# A Helical Minibinder at the Surface of a Microcystis PEP-CTERM Protein

A phenylalanine on a β-strand, with prolines, an isoleucine and acidic loops nearby, distinguished the site examined on the PEP-CTERM protein-sorting domain-containing protein from Microcystis. Nothing was measured at the bench; all structures and effects on binding were model predictions.

Target sequence: MKTSSTIKRLSLIASGVALSTCVLAVDRANAQPILLDFEGLLDNEQILNFYDGGSGGNLGISFGDGAQAFISESAGGTGNFINEPSPDTTAFFLSSSGTNFLMNVTAGVTTGFFFFFSANATNPPTPVKVYDGLNGTGNLLATINLPNNAFDGCDPGINNTFCNWDPIGVSFLGTAKSVDFSAVANQIAFDNITLGRDTPCIDAADCRQVPEPTSVIGLLAISALGAGSVLQRKLLK

Starting binder sequence: MPTITLDPRDPEMRELLERFFDSLEKQGRADEFLDHLARGRVRAAAAMQREFYGLRVKLSKKLARRIYYFLKIVRWREARQ

The predicted pose of the binder on its target:
Amino acid sequence: MKTSSTIKRLSLIASGVALSTCVLAVDRANAQPILLDFEGLLDNEQILNFYDGGSGGNLGISFGDGAQAFISESAGGTGNFINEPSPDTTAFFLSSSGTNFLMNVTAGVTTGFFFFFSANATNPPTPVKVYDGLNGTGNLLATINLPNNAFDGCDPGINNTFCNWDPIGVSFLGTAKSVDFSAVANQIAFDNITLGRDTPCIDAADCRQVPEPTSVIGLLAISALGAGSVLQRKLLK
Amino acid sequence: MPTITLDPRDPEMRELLERFFDSLEKQGRADEFLDHLARGRVRAAAAMQREFYGLRVKLSKKLARRIYYFLKIVRWREARQ
């Protein structure tokens, strides 16, 4: 609503030719990037409209009835996970919760879709799918195949099955309006979903930062010894 | 001895964290460090950082978790190269 706007592009066209209706809608995506960390949901709570006018905000993001939040056992909930990226709440798509395993983004997002996941001891057999229509309709924009990460870095003496978390995701062209998790239901815990950026967000603050134009400066610093001088300035304070 | 706080929200600190982590990957100690961060063993994690930077390192459990997920993102990006 109040972010990147096609108004500048309309003013470029409209004042020149007086054909104010000739500019079709450009990009109708949500304000980006977005991070869903599931904090504020209760243990065993279905996510549903938590991010669509609920306590999580009015982001136009809804989840099918198969999406359920859990709080970790160490924090007093029933979720069988540890080491989650945003303590203490994560999400699952579970057939015991419901039959709809879709996430809808009504206004859409562009650029990329990423998340952290933790698998149990099974290999996910089929991908997470990204579509440009609601409810898994329209064109398939991307697929994300999840590797088995169940045992990497887990303590052998701990009986938690969801102990290792890795980022994964995809960049895509076009506007995504739904993501289908049906193929990975019951097998995967999710946390920290990033929408609308080509890398995962570290946290909400990182998701809101304007990207610095450091690609050229960073390249010079890496190729030179500039990193040392930057550290010295920080240390002298 | 000066004290450093390696917050990955600061781009300069990101670069220092990436250099440290690259060194740990080459030594085969990256998983050890990630495990300390994930489990909130902040004294052990800080000791490894101090060994590399030669500085006192201020590290809370909250900061350790932020560093942990930053480095997981770094590892993910490098695996795609």

The 81-residue binder initially presented its fourth helix to the site. Its Tyr69 and Ile73 covered that phenylalanine, target Phe116, while its Phe70 and Trp76 met adjoining nonpolar surface and its Lys72 paired with target Asp166. Below, all residues numbered above 81 belong to the target.

## The fourth helix and the first-helix flank

The first mutant, with lysine in place of Arg65 and leucine in place of Tyr69, was predicted to stabilize the complex greatly. Both positions lay in the fourth helix. Arg65 had rested against target Pro87, whereas lysine lay along Asn83 and hydrogen-bonded to the Glu84 backbone. Leucine gave up tyrosine's hydrogen bond to the Asn83 backbone and its contact with Glu84, but kept Pro85 and Phe116 and reached Ile202, a nonpolar setting plausibly suited to a branched hydrocarbon. The binder also resettled, bringing its Pro8 and Arg9 to the target. This comparison could not divide the credit, and both edits entered the running best.

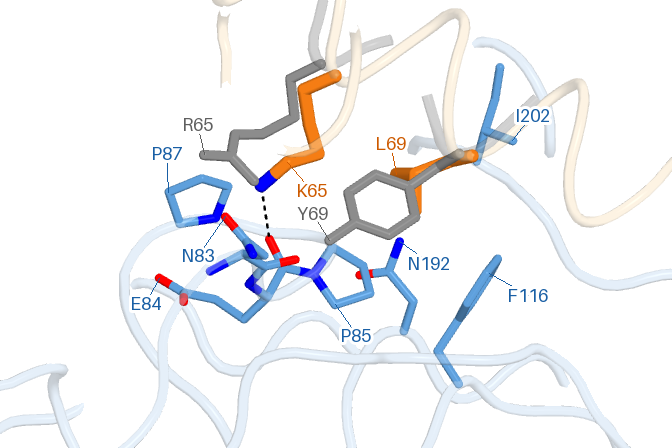
Lysine in place of Arg65 and leucine in place of Tyr69 near target Asn83, Glu84, Pro85, Phe116 and Ile202, with old side chains gray, new ones orange and target residues blue. Throughout, dashed lines are the polar contacts of just the one model drawn; the text counts only contacts that most of the models share.

Lysine in place of Arg19, in the first helix, left predicted stability about the same and was not kept. Arginine had only grazed target Leu235, and lysine, equally positive, found no lasting partner. Binder Pro8 slipped off Ile202 without evident cost.

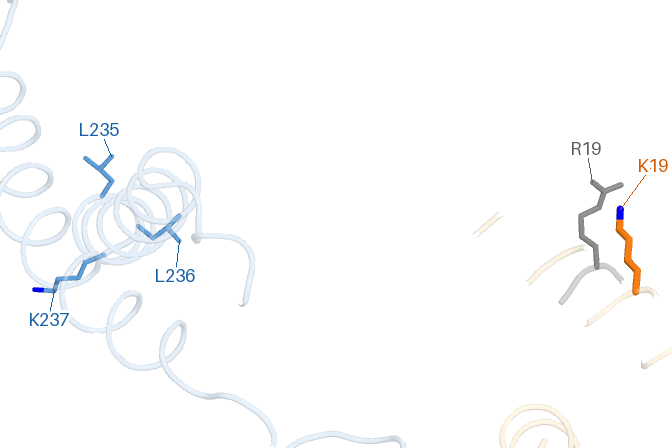
Lysine in place of Arg19, with target Leu235, Leu236 and Lys237.

Methionine in place of Leu69 was predicted to destabilize the complex. It still touched target Pro85 and Phe116 but lost Ile202, suggesting that shape mattered here as well as hydrophobicity. Leucine stayed.

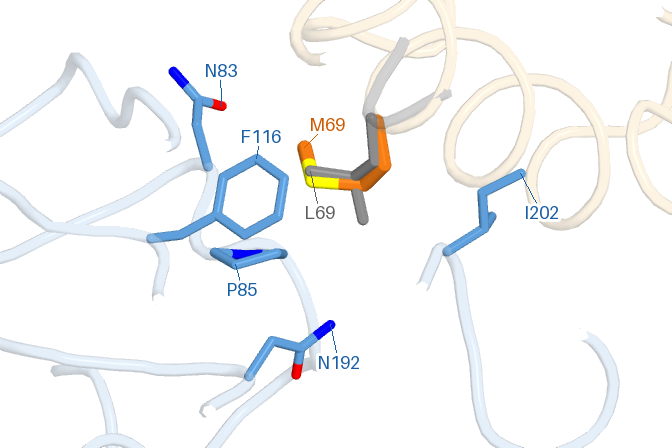
Methionine in place of Leu69, with target Pro85, Phe116 and Ile202.

With isoleucine in place of Lys72, a large destabilization was predicted. This fourth-helix lysine had hydrogen-bonded to target Asn164 and the Trp165 backbone, formed a salt bridge with Asp166, and lain against Asp166 and Pro167. Isoleucine had no charged or polar tip to offer these partners, which probably explained the loss, although the mutant could not be placed reliably on the target. It was discarded.

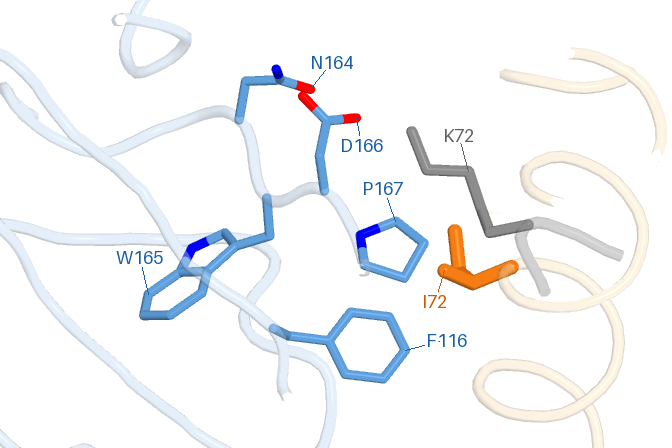
Isoleucine in place of Lys72, with target Asn164, Trp165, Asp166 and Pro167.

Glutamate in place of Arg19 was predicted to stabilize the complex and joined the running best. The contacts did not explain why: as with lysine, the faint touch on target Leu235 disappeared and binder Pro8 left Ile202.

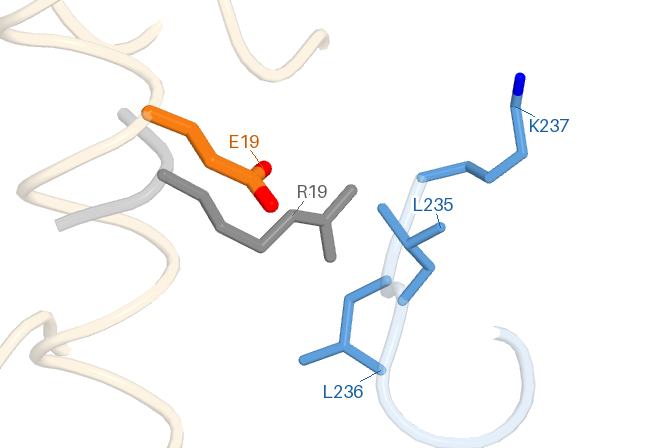
Glutamate in place of Arg19, with target Leu235, Leu236 and Lys237.

Histidine in place of Leu69 was predicted to destabilize the complex severely and was set aside. Like the original tyrosine, it hydrogen-bonded to the target's Asn83 backbone and met Glu84, Pro85 and Phe116, but missed Ile202. The binder moved, gaining some contacts while losing the Lys65 bond to Glu84, the Arg66 salt bridge to Asp203 and the packing of Ile73 against Pro167. A polar ring here seemed to win its hydrogen bond at its neighbors' expense.

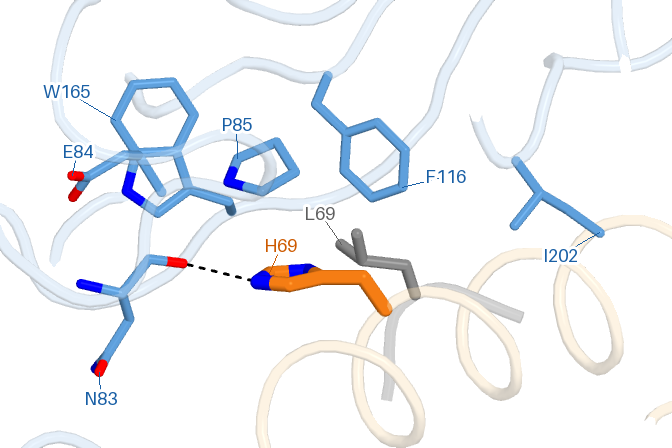
Histidine in place of Leu69, with target Asn83, Glu84, Pro85, Phe116 and Ile202.

## The second and third helices and the adjoining loop

Arginine in place of Asp35, in the second helix, was predicted to stabilize the complex and was carried forward. Aspartate had scarcely reached target Gly153. Arginine hydrogen-bonded to that residue's backbone, extended along Gly153, Cys154 and Asp155, and formed a salt bridge with Asp155. A long cation presumably suited this acidic loop better than a short anion. In the adjusted pose, binder Arg39 also met Ile82, and Lys65 bonded to the Asn83 backbone.

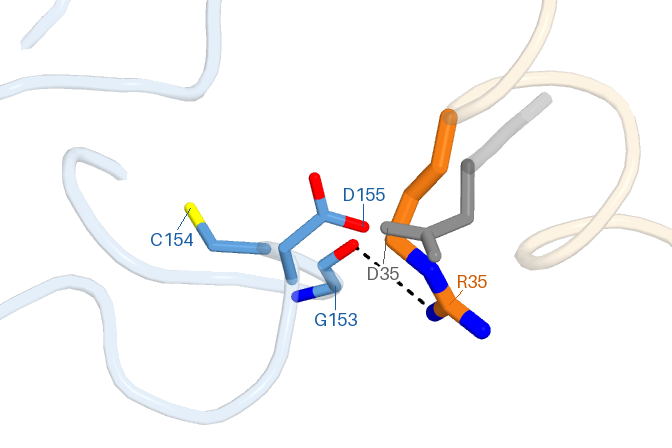
Arginine in place of Asp35, with target Gly153, Cys154 and Asp155.

A mutant combining glutamate in place of Phe52 with phenylalanine in place of Tyr53 was predicted neither to stabilize nor to destabilize the complex appreciably. These third-helix positions had no persistent contact with the target before or after, and the running best stood.

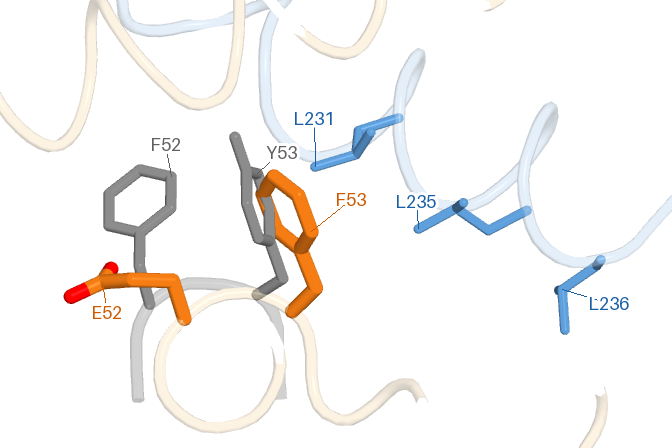
Glutamate in place of Phe52 and phenylalanine in place of Tyr53, with target Leu231, Leu235 and Leu236.

Alanine in place of Leu55 made little difference to predicted stability and was not adopted. Neither side chain engaged the target from this loop, so trimming it took nothing evident from the interface.

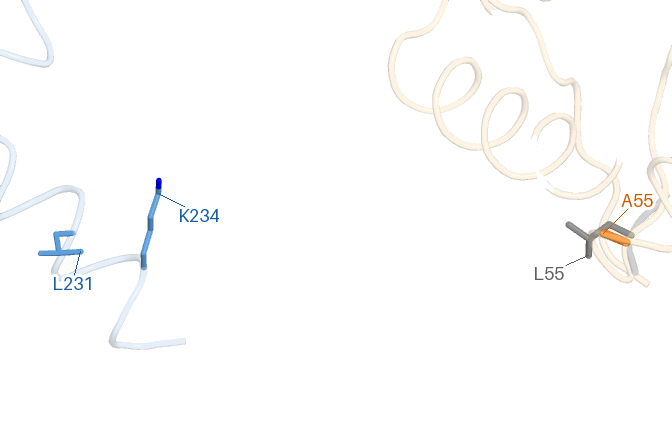
Alanine in place of Leu55, with target Leu231 and Lys234.

## The polar contacts and the binder's loops

Together, aspartate in place of Ala38 and valine in place of Lys72 were predicted to destabilize the complex sharply, and neither was kept. Position 38, in the second helix, remained against target Asn83. Valine touched Pro167 but lacked lysine's bonds to Asn164, Trp165 and Asp166, and binder Arg35 and Arg39 lost packing too. The earlier isoleucine mutant made loss of the lysine a likely cause, though the added acid may have contributed.

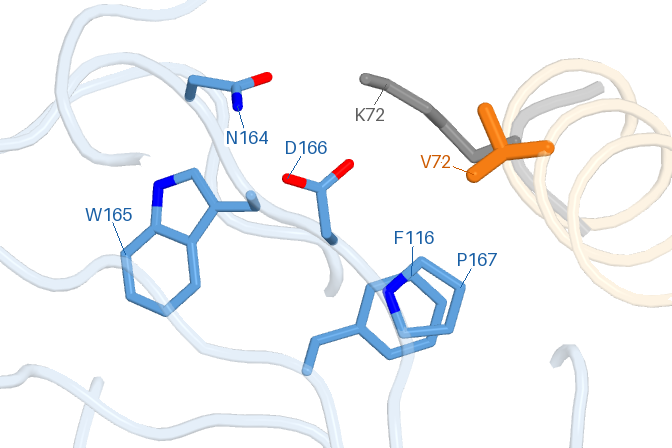
Valine in place of Lys72, with target Asn164, Trp165, Asp166 and Pro167.

Proline in place of Arg9, paired with arginine in place of Lys72, was predicted to destabilize the complex greatly. The loop residue Arg9 had brushed target Ala205 and Gln209, whereas proline lay against Asp206. Arg72 retained the bonds to Asn164 and Asp166 and touched Pro167, but lost the Trp165 backbone, and the binder adopted a different pose. Either the bulkier cation or a stiffened loop could have been responsible. Both edits were dropped.

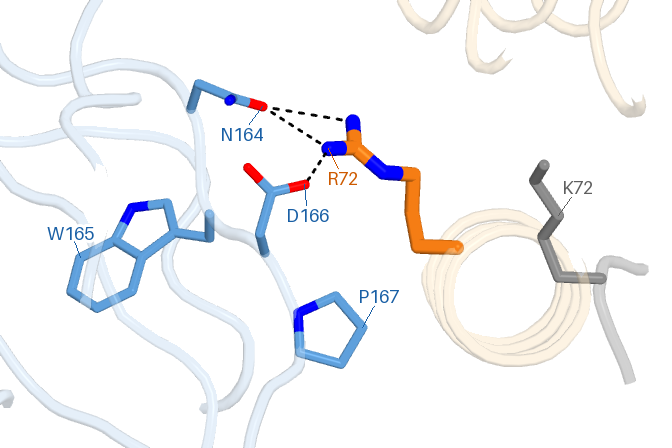
Arginine in place of Lys72, with target Asn164, Trp165, Asp166 and Pro167, the old binder superimposed on the new pose.

Serine in place of Arg39 with valine in place of Leu55 left the modelled complex about as stable as the running best, which was retained. Position 39, in the second helix, traded packing against target Ile82 for a hydrogen bond to Asp155, perhaps an even exchange. Position 55 stayed disengaged.

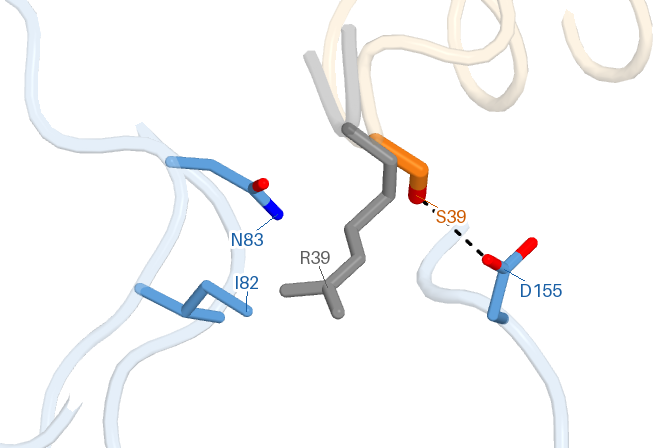
Serine in place of Arg39, with target Ile82, Asn83 and Asp155.

For phenylalanine in place of Tyr53 with glutamine in place of Gly54, the prediction was a large destabilization, and the pair was rejected. Neither original residue had held the target, and the mutant's placement was too uncertain for contacts to give an explanation. Since Phe53 had been tolerated in another pairing, the loop after the third helix may have needed glycine's backbone freedom, but that edit was never examined alone.

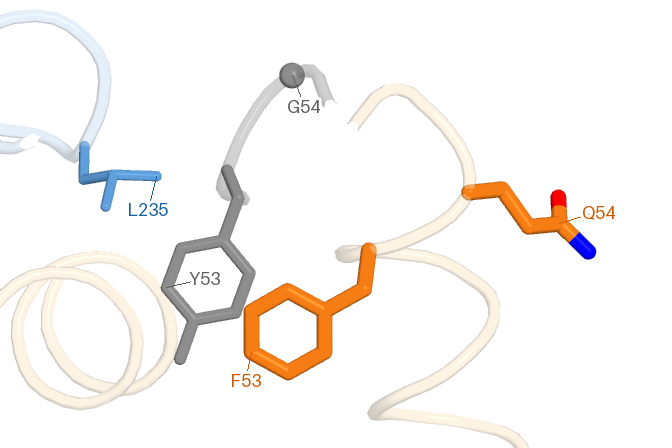
Phenylalanine in place of Tyr53 and glutamine in place of Gly54, with target Leu235, the mutant superimposed on the earlier design's pose.

## Beside the target's Asn83 loop

Asparagine in place of Asp31 and tyrosine in place of Lys65 were jointly predicted to destabilize the complex strongly. Position 31, in the second helix, lost its marginal contact with target Gly153, and binder Arg35 no longer packed there. Tyrosine lay against Asn83 and bonded to its backbone, but not to that of Glu84. Lysine's flexible ammonium tip may have bridged these backbone groups better, although the edits were not separated. Neither was retained.

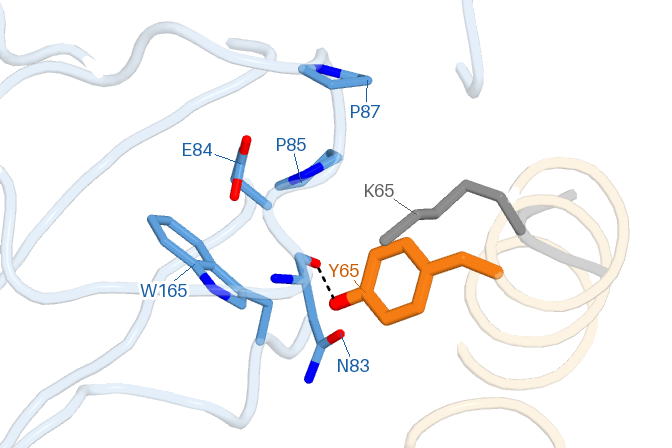
Tyrosine in place of Lys65, with target Asn83, Glu84, Pro85 and Pro87.

Tyrosine in place of Leu69, a return to the starting residue, was predicted to destabilize the complex greatly. The ring recovered its bond to the target's Asn83 backbone and touched Glu84, Pro85, Phe116 and Trp165, yet lost Ile202, while binder Arg35 ceased to pack along Gly153 to Asp155. This single edit isolated the predicted advantage of leucine, which stayed. Methionine, histidine and tyrosine had all missed Ile202, suggesting that leucine's value lay in linking it with Pro85 and Phe116.

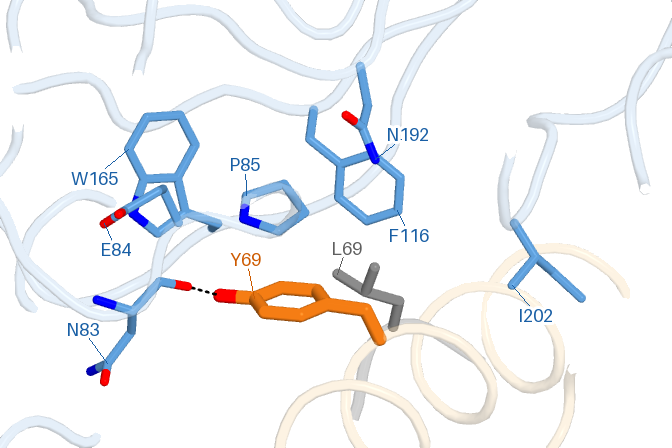
Tyrosine in place of Leu69, with target Asn83, Pro85, Phe116, Trp165 and Ile202.

## The periphery of the interface

On its own, valine in place of Leu55 had essentially no predicted effect on stability and was not taken up. Like leucine and alanine in this loop, it made no sustained contact with the target.

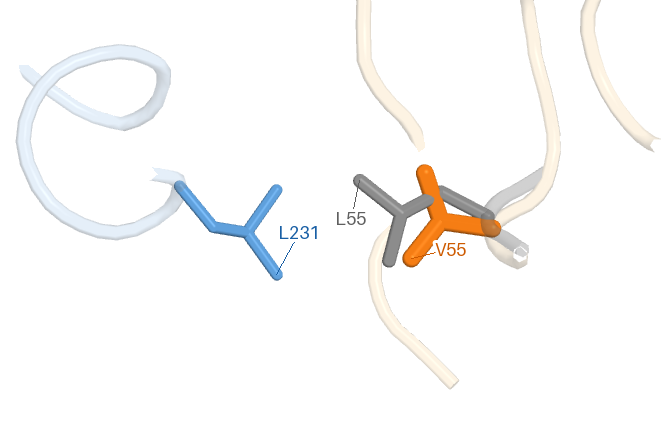
Valine in place of Leu55, with target Leu231, the old binder superimposed on the new pose.

Arginine in place of Glu19 left predicted stability about level, so glutamate remained. Glutamate had lightly touched target Gln232, and arginine found no regular partner. Undoing the earlier edit thus did not undo its gain, implying that any preference here was weak or depended on the rest of the binder.

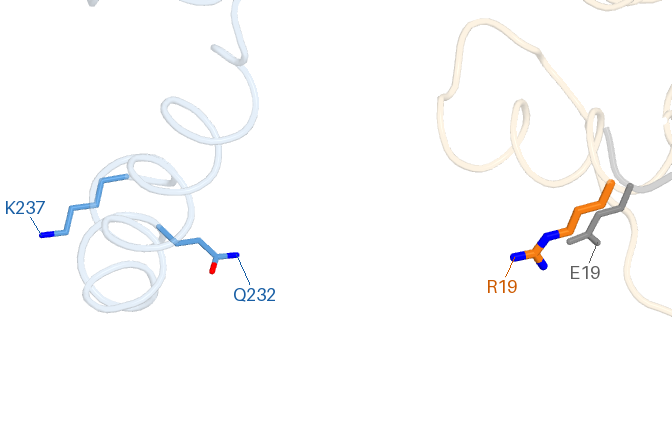
Arginine in place of Glu19, with target Gln232 and Lys237.

With asparagine in place of Arg14, the complex was predicted to be about as stable as before, and the running best was unchanged. This first-helix arginine had formed a salt bridge with target Asp206 in the starting design, but by now only skimmed Asp206 and Gln209. Asparagine held neither, and binder Arg39 left Ile82 with no clear penalty.

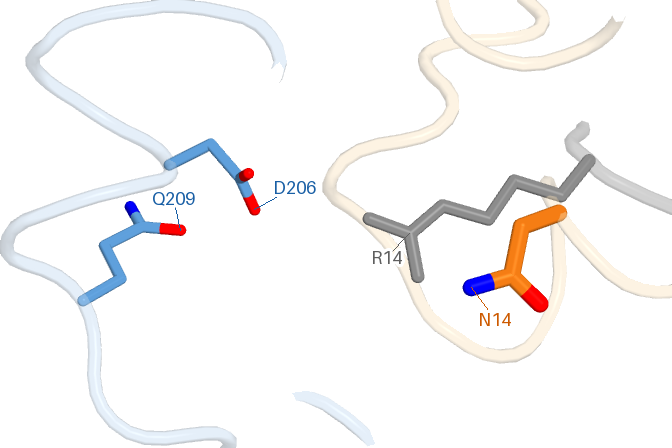
Asparagine in place of Arg14, with target Asp206 and Gln209.

## The interface as a whole

The best design overall carried glutamate in place of Arg19, arginine in place of Asp35, lysine in place of Arg65 and leucine in place of Tyr69. Its interface was modelled with confidence, and its complex was predicted to be far more stable than the starting one.

Final binder sequence: MPTITLDPRDPEMRELLEEFFDSLEKQGRADEFLRHLARGRVRAAAAMQREFYGLRVKLSKKLAKRIYLFLKIVRWREARQ

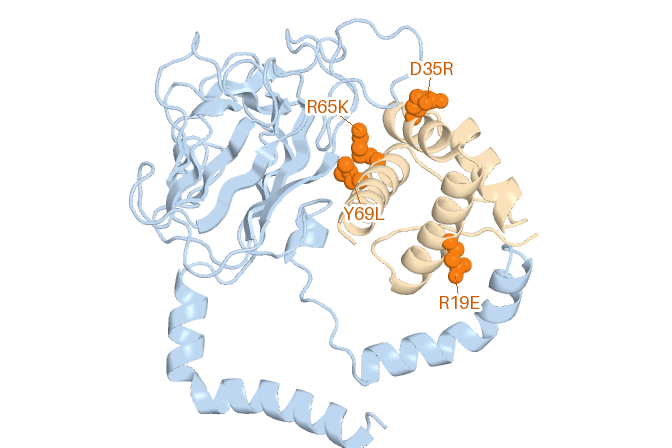
The whole final complex, with the target pale blue, the binder pale orange and side chains differing from the start as orange spheres.

The predictions favored a fourth helix with a nonpolar center and lysines on either side. Leucine at position 69 spanned target Pro85, Phe116 and Ile202. Lysine at 72 engaged Asn164, the Trp165 backbone and Asp166, while lysine at 65, never varied alone, bonded to the backbone of Asn83 and Glu84. From the second helix, arginine at 35 was preferred to aspartate against the loop bearing Asp155. Binder Phe70, Ile73 and Trp76 completed the nonpolar face, and Arg41 and Arg66 paired with target Asp155 and Asp203, respectively, though none of these was edited.

The predictions disfavored methionine, histidine or tyrosine at 69, every mutant lacking Lys72, and the paired edits that replaced Lys65 or Gly54. Positions 14, 39, 52 and 55 tolerated the residues tried, and the evidence at 19 was mixed. Above all, the modelled complexes favored close aliphatic packing over Phe116, with flexible positive side chains reaching the backbone and acidic residues of the surrounding loops.